The binder covered a surface of the ribosomal protein bS18-alanine N-acetyltransferase from Actinomycetota that was formed by short helical stretches and their adjoining loops. Exposed tryptophans lay there among acidic side chains and small nonpolar ones. All structures and binding effects described here were computed, and however reasonable they appear, none was measured.

Target sequence: MMIRPMKWWDLDEVLAIEQQVFGPTAWPPESYWGELARPDRYYVVADAGEVIGYAGLWLVPPDADVQTIAVAPDAQGGGLGRQLLDHLVAVARERGCRRLQLEVRADNDAAIALYTKAGFGLVRRRDRYYPDFSDALVMGSEL

Starting binder, a 63-residue minibinder: MMSKREKKKEKNKKKYKKLYIKLAKKFGIKIVPDEKLDELYDKDNRKVAEIMSEVLKKERENR

Folding the sequences together gives this model.
């Protein structure tokens, strides 16, 4: 298994995982094509002979935002989500960022636990942030 | 001999070149010449993403 830059030819596999993990809240294909088109984005895949996970950053030094982290359902439970997050943290630091933030659904206990264990803390809560009126937590880490 | 990764890239290259040309014609978008398209899909990840993003956005807007 290798974490490597996401390429346009990975997108069919990425989109399949996106649908499996996010269902109705999955980004449409044009969003991912758009992310790869932007010079201020950094996207990777976890490659185990096939794509089993991916993650992406928005880099605006001294700030960075985690755009997404996803792991294919049959690859979950082995710590890959943490490995992808740690990779993004290292890249943000290398690129001169001092602050890394993300938004997570307040009811996503598993993701909140992952970020907390990785040293992210609560920055603020955004009420009724998502289309279904659920709250978001903004979590952050100083680099 | 092509690796598994190289075979996947070539399959997707044929698929997305065909789709790009189809949608660009449909929406009157200036088509990148075929020789340049092959070069882009081989060498310029961001430029491929740019041209595909444009045609796919147009398709979504027309549904």
């Amino acid at each position: 298994m290798m974490i490597r830059p996401m390429k346009w030819w990975d997108l069919d596999e990425v989109l399949a995982i996106e649908q499996q993990v996010f269902g109705p809240t999955a980004w449409p294909p044009e969003s991912y094509w758009g992310e790869l088109a932007r010079p201020d984005r950094y996207y990777v895949v976890a490659d185990a002979g096939e794509v089993i996970g991916y993650a992406g950053l928005w880099l605006v030094p001294p700030d960075a935002d985690v755009q997404t982290i996803a792991v294919a359902p049959d690859a979950q439970g082995g710590g890959l989500g943490r490995q992808l997050l740690d990779h993004l943290v290292a890249v943000a630091r290398e690129r001169g960022c001092r602050r890394l933030q993300l938004e997570v659904r307040a009811d996503n206990d598993a993701a909140i636990a992952l970020y907390t264990k990785a040293g992210f803390g609560l920055v603020r809560r955004r009420d009724r942030y998502y289309p279904d009126f659920s709250d978001a937590l903004v979590m952050g880490s100083e680099l | 001999m092509m690796s598994k990764r190289e075979k996947k890239k070539e399959k997707n290259k044929k698929k997305y070149k065909k789709l790009y040309i189809k949608l660009a014609k449909k929406f009157g978008i200036k088509i990148v010449p075929d020789e340049k398209l092959d070069e882009l899909y081989d060498k310029d990840n961001r430029k491929v993403a740019e041209i595909m993003s444009e045609v796919l956005k147009k398709e979504r807007e027309n549904r």

In the starting model, binder helix 1 lay along the target's W8, W9, D12 and E13. Helix 2 brought Y41 to target W8, and helix 3 ran from target K7 and W8 across L36, A37 and W33 to E30. Each mutant was compared with its parent, the best design up to that point, beginning with the starting binder.

The K4H/R46Q mutant ranked level with the parent and was not kept. Binder position 4, in helix 1, had no persistent contact with the target as either lysine or histidine. In helix 3, R46 had rested against target A37 and P39, whereas glutamine left P39, stayed on A37 and hydrogen-bonded to its backbone. The new bond may have offset the lost contact.

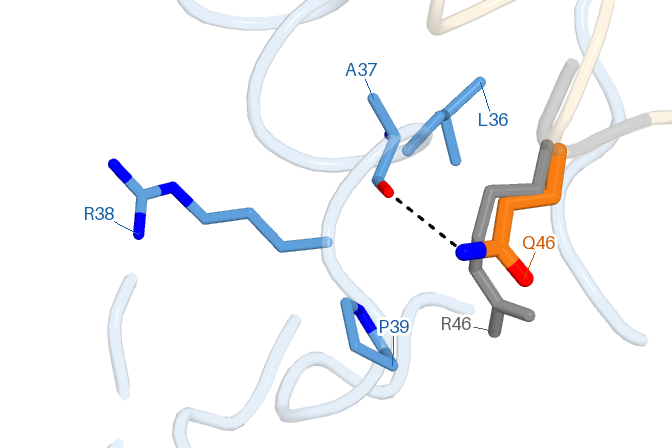
R46Q beside target L36, A37, R38 and P39, with the old side chain in gray, the new one in orange and target residues in blue. These views use one predicted model apiece and draw its polar contacts as dashes; the description keeps to bonds found in a majority of the models.

K9N/K13E/Y41W/R60F scored below the parent. The new residues at binder positions 9, 13 and 41 kept their contacts with target W9 or W8. F60 still touched target E30 but could not form the arginine's salt bridge. Binder N12 also lost its hydrogen bond to the target W9 backbone, and binder A49 left target W33. The lost polar interactions were a plausible cause, although no single change could be blamed.

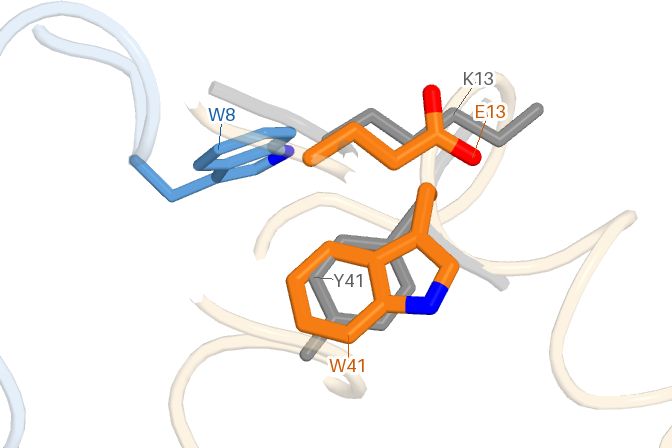
Y41W and K13E with target W8.

Y41I/M52I also ranked worse. Binder I41 retained both the backbone hydrogen bond and the side-chain contact with target W8, and I52 remained against target W33. Nearby, binder N12 gained target W9 while binder A49 lost W33. The contacts said little about the decline, but branched isoleucine may have fitted the flat tryptophan rings less well than tyrosine or flexible methionine.

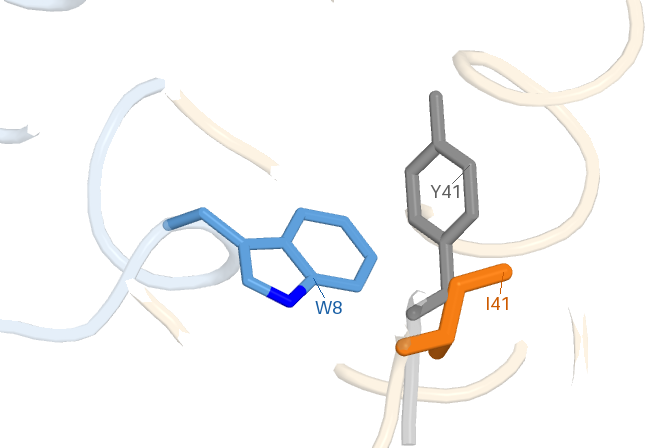
Y41I with target W8.

The K8E/Y16L/R46K/R60Y mutant scored far below the parent. It could not be placed reliably on the target, so its contacts were unknown. The changes removed the groups behind the salt bridges from binder K8 to target E13 and from binder R60 to target E30, along with the hydrogen bond from binder Y16 to target D12. A glutamate facing target E13 might also have been repelled.

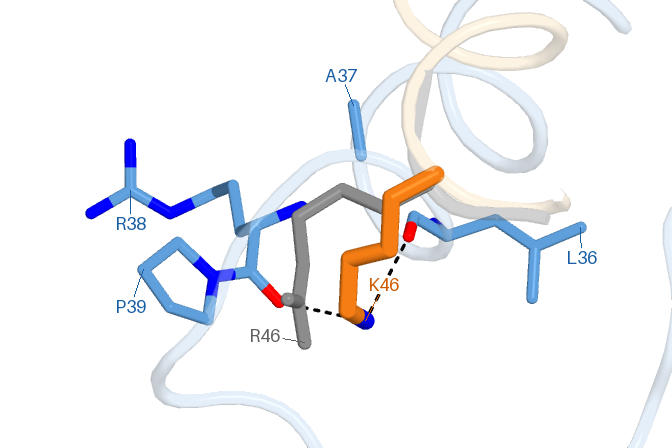
R46K with target L36, A37, R38 and P39.

Y41V on its own ranked worse than the parent. Valine preserved the backbone hydrogen bond to target W8 and still touched that residue, while binder N12 shifted from target W8 to W9. Because the backbone bond survived, the decline pointed to the side chain: a small branched group probably covered the indole less well than the tyrosine ring.

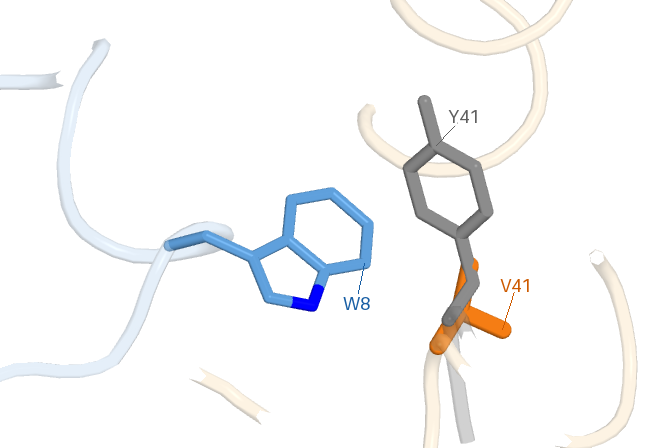
Y41V with target W8.

S53A left the ranking essentially unchanged and was not adopted. Serine and alanine both lay against target W33 from binder helix 3. The serine hydroxyl had no hydrogen-bonding partner on the target, which probably explained why a methyl group served equally well.

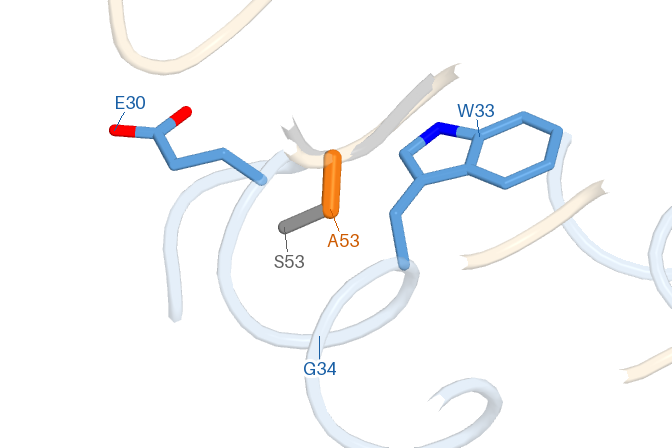
S53A with target E30, W33 and G34.

V48L scored below the parent. In binder helix 3, valine had touched target W8, and the longer leucine reached W33 as well. Binder K9 and L56 also picked up contacts with target W8 and E30, respectively. These additions did not account for the result, though the extra bulk may have crowded the space beside the tryptophans.

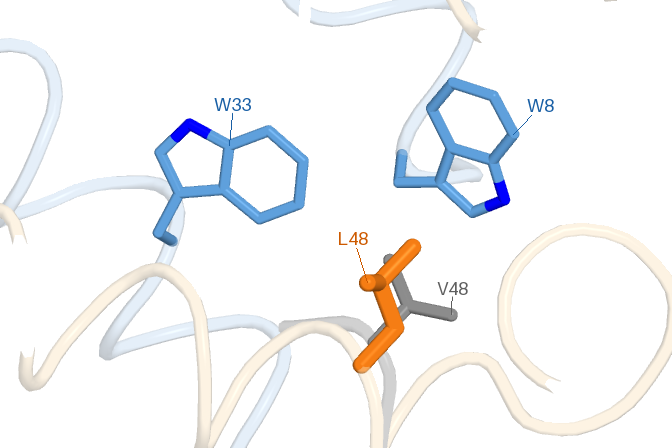
V48L with target W8 and W33.

The double mutant N12V/Y41V ranked worse. Binder V12 touched target W8 and W9 but lacked the amide through which asparagine had bonded to the W9 backbone. V41 kept the contacts of the tyrosine it replaced. Since Y41V had already lowered the ranking alone, the effect of N12V remained unclear, except that it did not rescue the design.

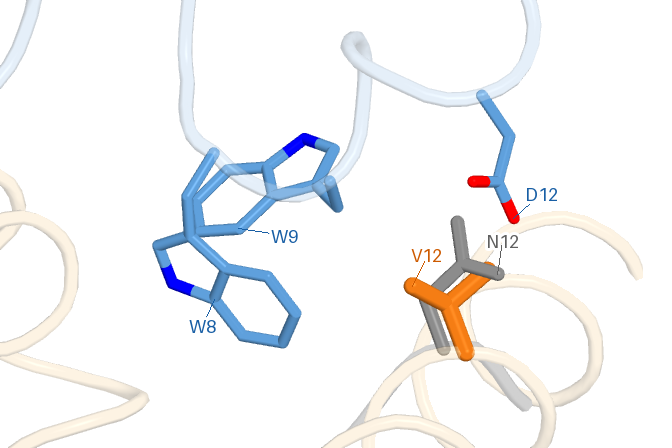
N12V with target W8, W9 and D12.

Y16F scored below the parent. The phenylalanine ring, in binder helix 1, stayed against target W8, D12 and W33, but the hydrogen bond to D12 disappeared with the hydroxyl. This single change suggested that the bond to the carboxylate contributed to predicted binding beyond what the ring supplied.

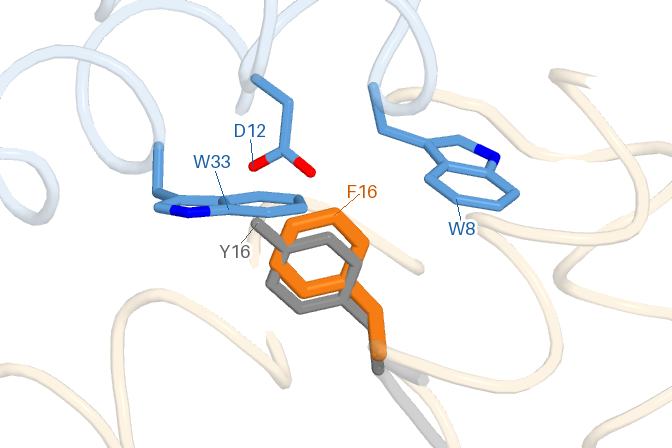
Y16F with target W8, D12 and W33.

K8V/Y16A/V48I/R60I ranked far worse than the parent. Binder V8 only grazed target W9 and E13, and I60 touched target E30, but neither could form the former salt bridge. Binder A16 lost target D12 and W33 and scarcely reached W8, while I48 stayed on W8. Removing the tyrosine together with charge pairing at both ends of the site probably explained the large drop.

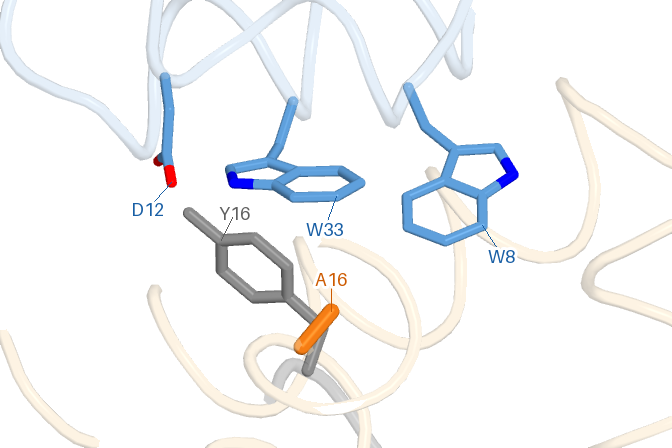
Y16A with target W8, D12 and W33.

R5Q/K13F/A49V/E50Y scored below the parent. Binder Q5 replaced a salt bridge to target D47 with a hydrogen bond, F13 stayed on target W8, and Y50 lost the glutamate's contact with target A37. Binder V49 touched target W8 in place of W33. Although binder K8 gained a salt bridge to target D10, binder N12 and N45 lost their bonds to the target backbone, and N45 left target K7. The larger residue at position 49 may have displaced helix 3, but it was not tested alone.

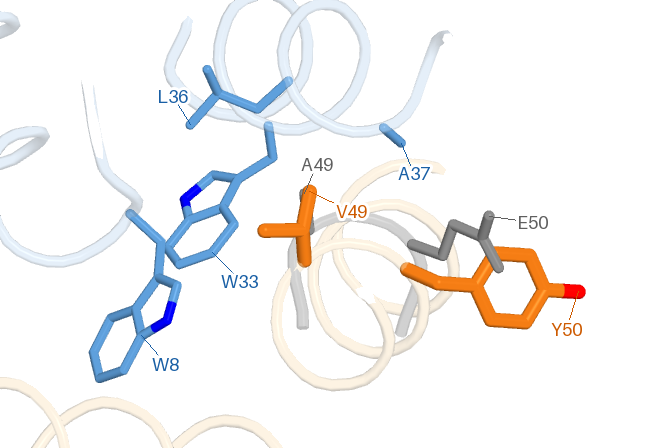
A49V and E50Y with target W8, W33, L36 and A37.

R5D ranked better and became the new parent. The arginine, in binder helix 1, had paired with target D47 but also lay close to the positive target R4. Aspartate gave up that pairing and hydrogen-bonded to target W9, despite sitting near the negative target D10. Binder K8 now touched target W9 and formed a salt bridge with D10, though it approached R4, and binder N12 lost its bond to the W9 backbone. Relief of the arginine repulsion and the new contacts around W9 apparently outweighed the costs.

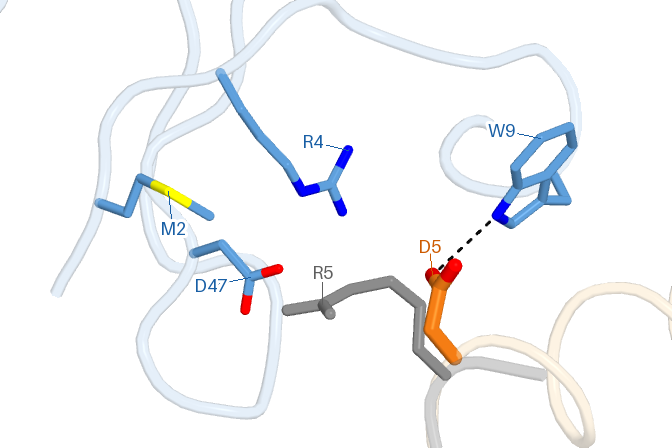
R5D with target M2, R4, W9 and D47.

Y41F/K57I scored above the R5D parent, and both changes were carried forward. Binder F41 kept the backbone hydrogen bond and ring contact with target W8. In helix 3, K57 had only brushed target E30, whereas isoleucine settled against it, presumably along the nonpolar part of the glutamate. This was the only clear new contact, but the mutant did not separate the two changes.

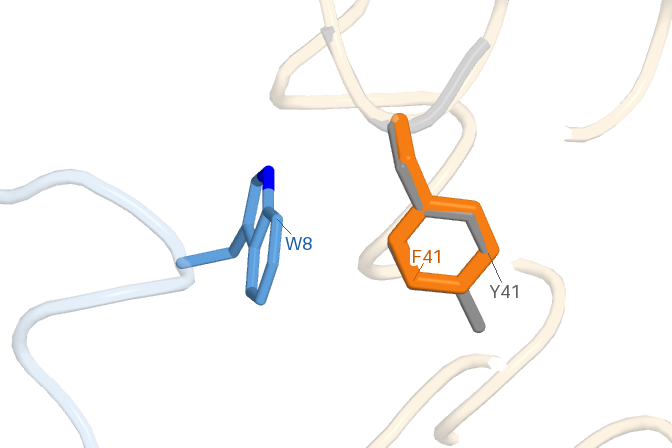
Y41F with target W8.

The K4R/K15R/Y16Q/R46K mutant ranked far worse. Binder R4 kept the hydrogen bond that K4 made in this parent to the backbone of target G49, and R15 preserved the salt bridge to target D12. Binder K46 exchanged contact with target A37 and P39 for backbone bonds to L36 and R38. Binder Q16 still touched target W8 and W33 but lost D12 entirely. Given the Y16F result, loss of the tyrosine was the likeliest contributor.

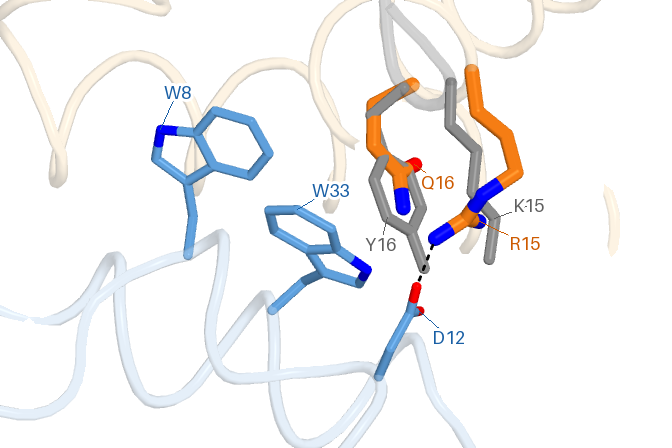
Y16Q and K15R with target W8, D12 and W33.

A49G scored about the same as the parent and was not retained. The binder's alanine had sat against target W33, L36 and A37, and glycine made only faint contact with these residues and G34. Binder V48 gained target W33, possibly compensating. The methyl group appeared dispensable where helix 3 passed close to the target.

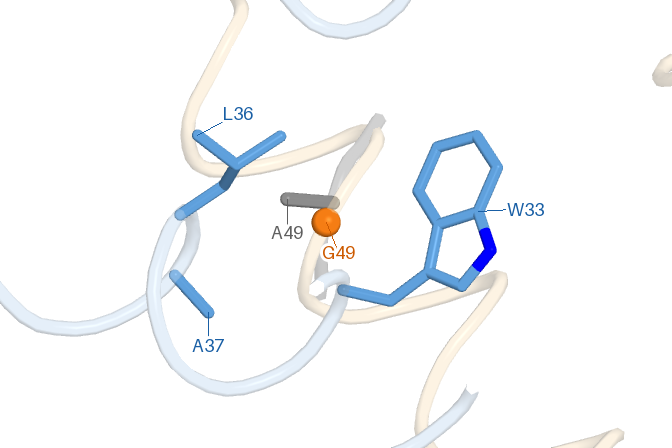
A49G with target W33, L36 and A37.

N45Q/V48A/A49G/S53A ranked better and replaced the parent. Binder N45 had touched target K7 and bonded to the W8 backbone. The longer glutamine kept both interactions, added a hydrogen bond to the M6 backbone and lay against W8 and L36. Binder A48 lost target W8 and, like G49, made only light contacts, while A53 stayed on W33. Binder F41 gained target W33 and L56 gained target P29, although Y16 left W8. Since A49G and S53A had each been neutral alone, the gain probably came from the glutamine's reach, the room freed at position 48, or both.

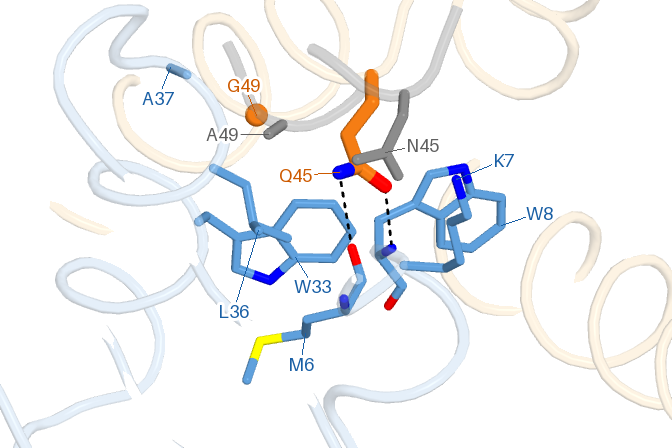
N45Q and A49G with target M6, K7, W8, W33, L36 and A37.

The reversion F41Y ranked alongside the parent, so phenylalanine stayed. Binder Y41 kept the backbone bond and ring contact with target W8 but not the contact with W33. The hydroxyl thus seemed to matter little here, hinting that K57I had supplied the earlier gain from Y41F/K57I, although the surrounding residues had since changed.

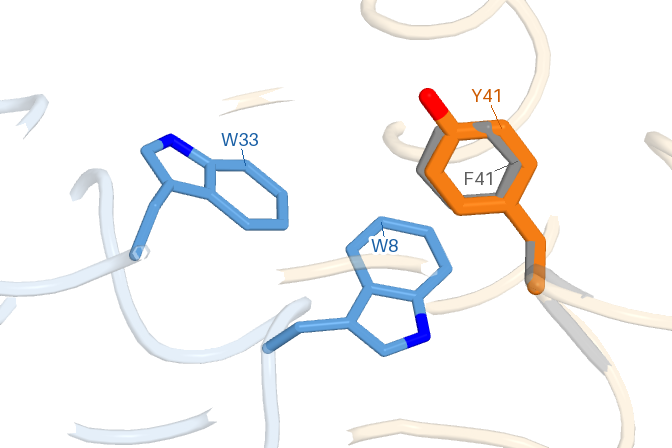
F41Y with target W8 and W33.

D5G/K8N/M52I/R60K scored below the parent. Binder G5 lost the hydrogen bond to target W9, and N8 no longer engaged the target consistently, giving up the salt bridges to D10 and E13. Binder K60 still paired with target E30 and I52 still touched W33, though binder L56 left W33. Binder N12 regained its bond to the target W9 backbone. The loosened grip of helix 1 was the most evident explanation, though not an isolated one.

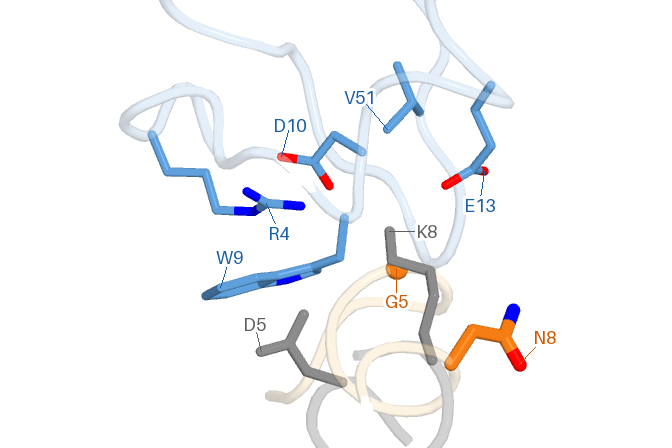
K8N and D5G with target R4, W9, D10, E13 and V51.

R46Y scored on a par with the parent and was not kept. Like the arginine, binder Y46 lay against target A37 and P39, and it also touched R38. Together with the R46Q result, this suggested that this edge of the site accepted quite different side chains without rewarding an extra contact.

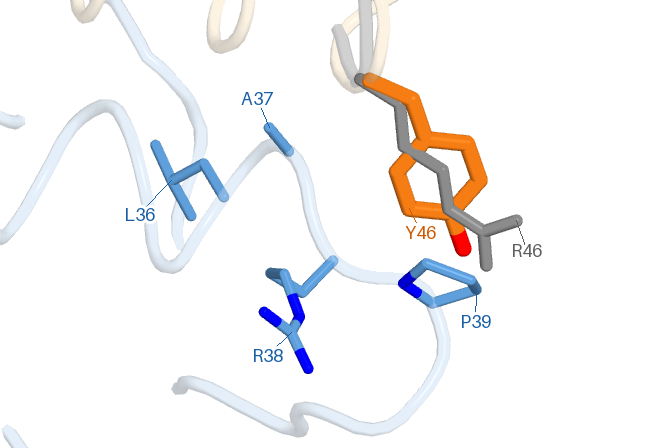
R46Y with target L36, A37, R38 and P39.

The best design overall carried R5D/Y41F/N45Q/V48A/A49G/S53A/K57I. It ranked far better than the starting binder, and its interface was predicted with confidence.

Final binder: MMSKDEKKKEKNKKKYKKLYIKLAKKFGIKIVPDEKLDELFDKDQRKAGEIMAEVLIKERENR

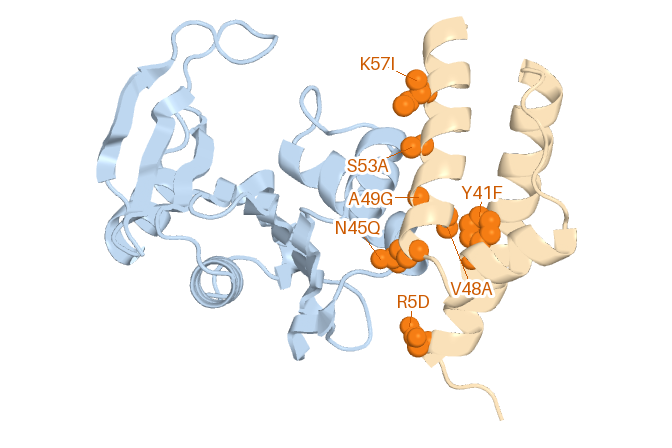
The whole final complex, with the target in pale blue, the binder in pale orange and the side chains that differ from the start as orange spheres.

Taken together, the predictions favored a binder that covered target W8, W9 and W33 and supplied polar partners around them. In helix 1, they preferred aspartate to arginine at binder position 5, near target R4 and W9, and supported keeping binder K8 for target D10 and E13. Binder position 16 called for tyrosine, with its ring on target W33 and its hydroxyl on D12. At position 41, phenylalanine or tyrosine suited target W8.

Along helix 3, the favored combination was glutamine at binder position 45, reaching the backbone of target M6 and W8, with small residues at 48, 49 and 53. Binder M52 and L56 covered target W33, while I57 and a positive residue at 60 met target E30. Position 46 was permissive. The predictions argued against replacing binder Y16, putting a branched aliphatic residue at 41 or enlarging 48. From combined mutants only, they also disfavored enlarging 49, putting isoleucine at 52 and removing the positive charge at 8 or 60.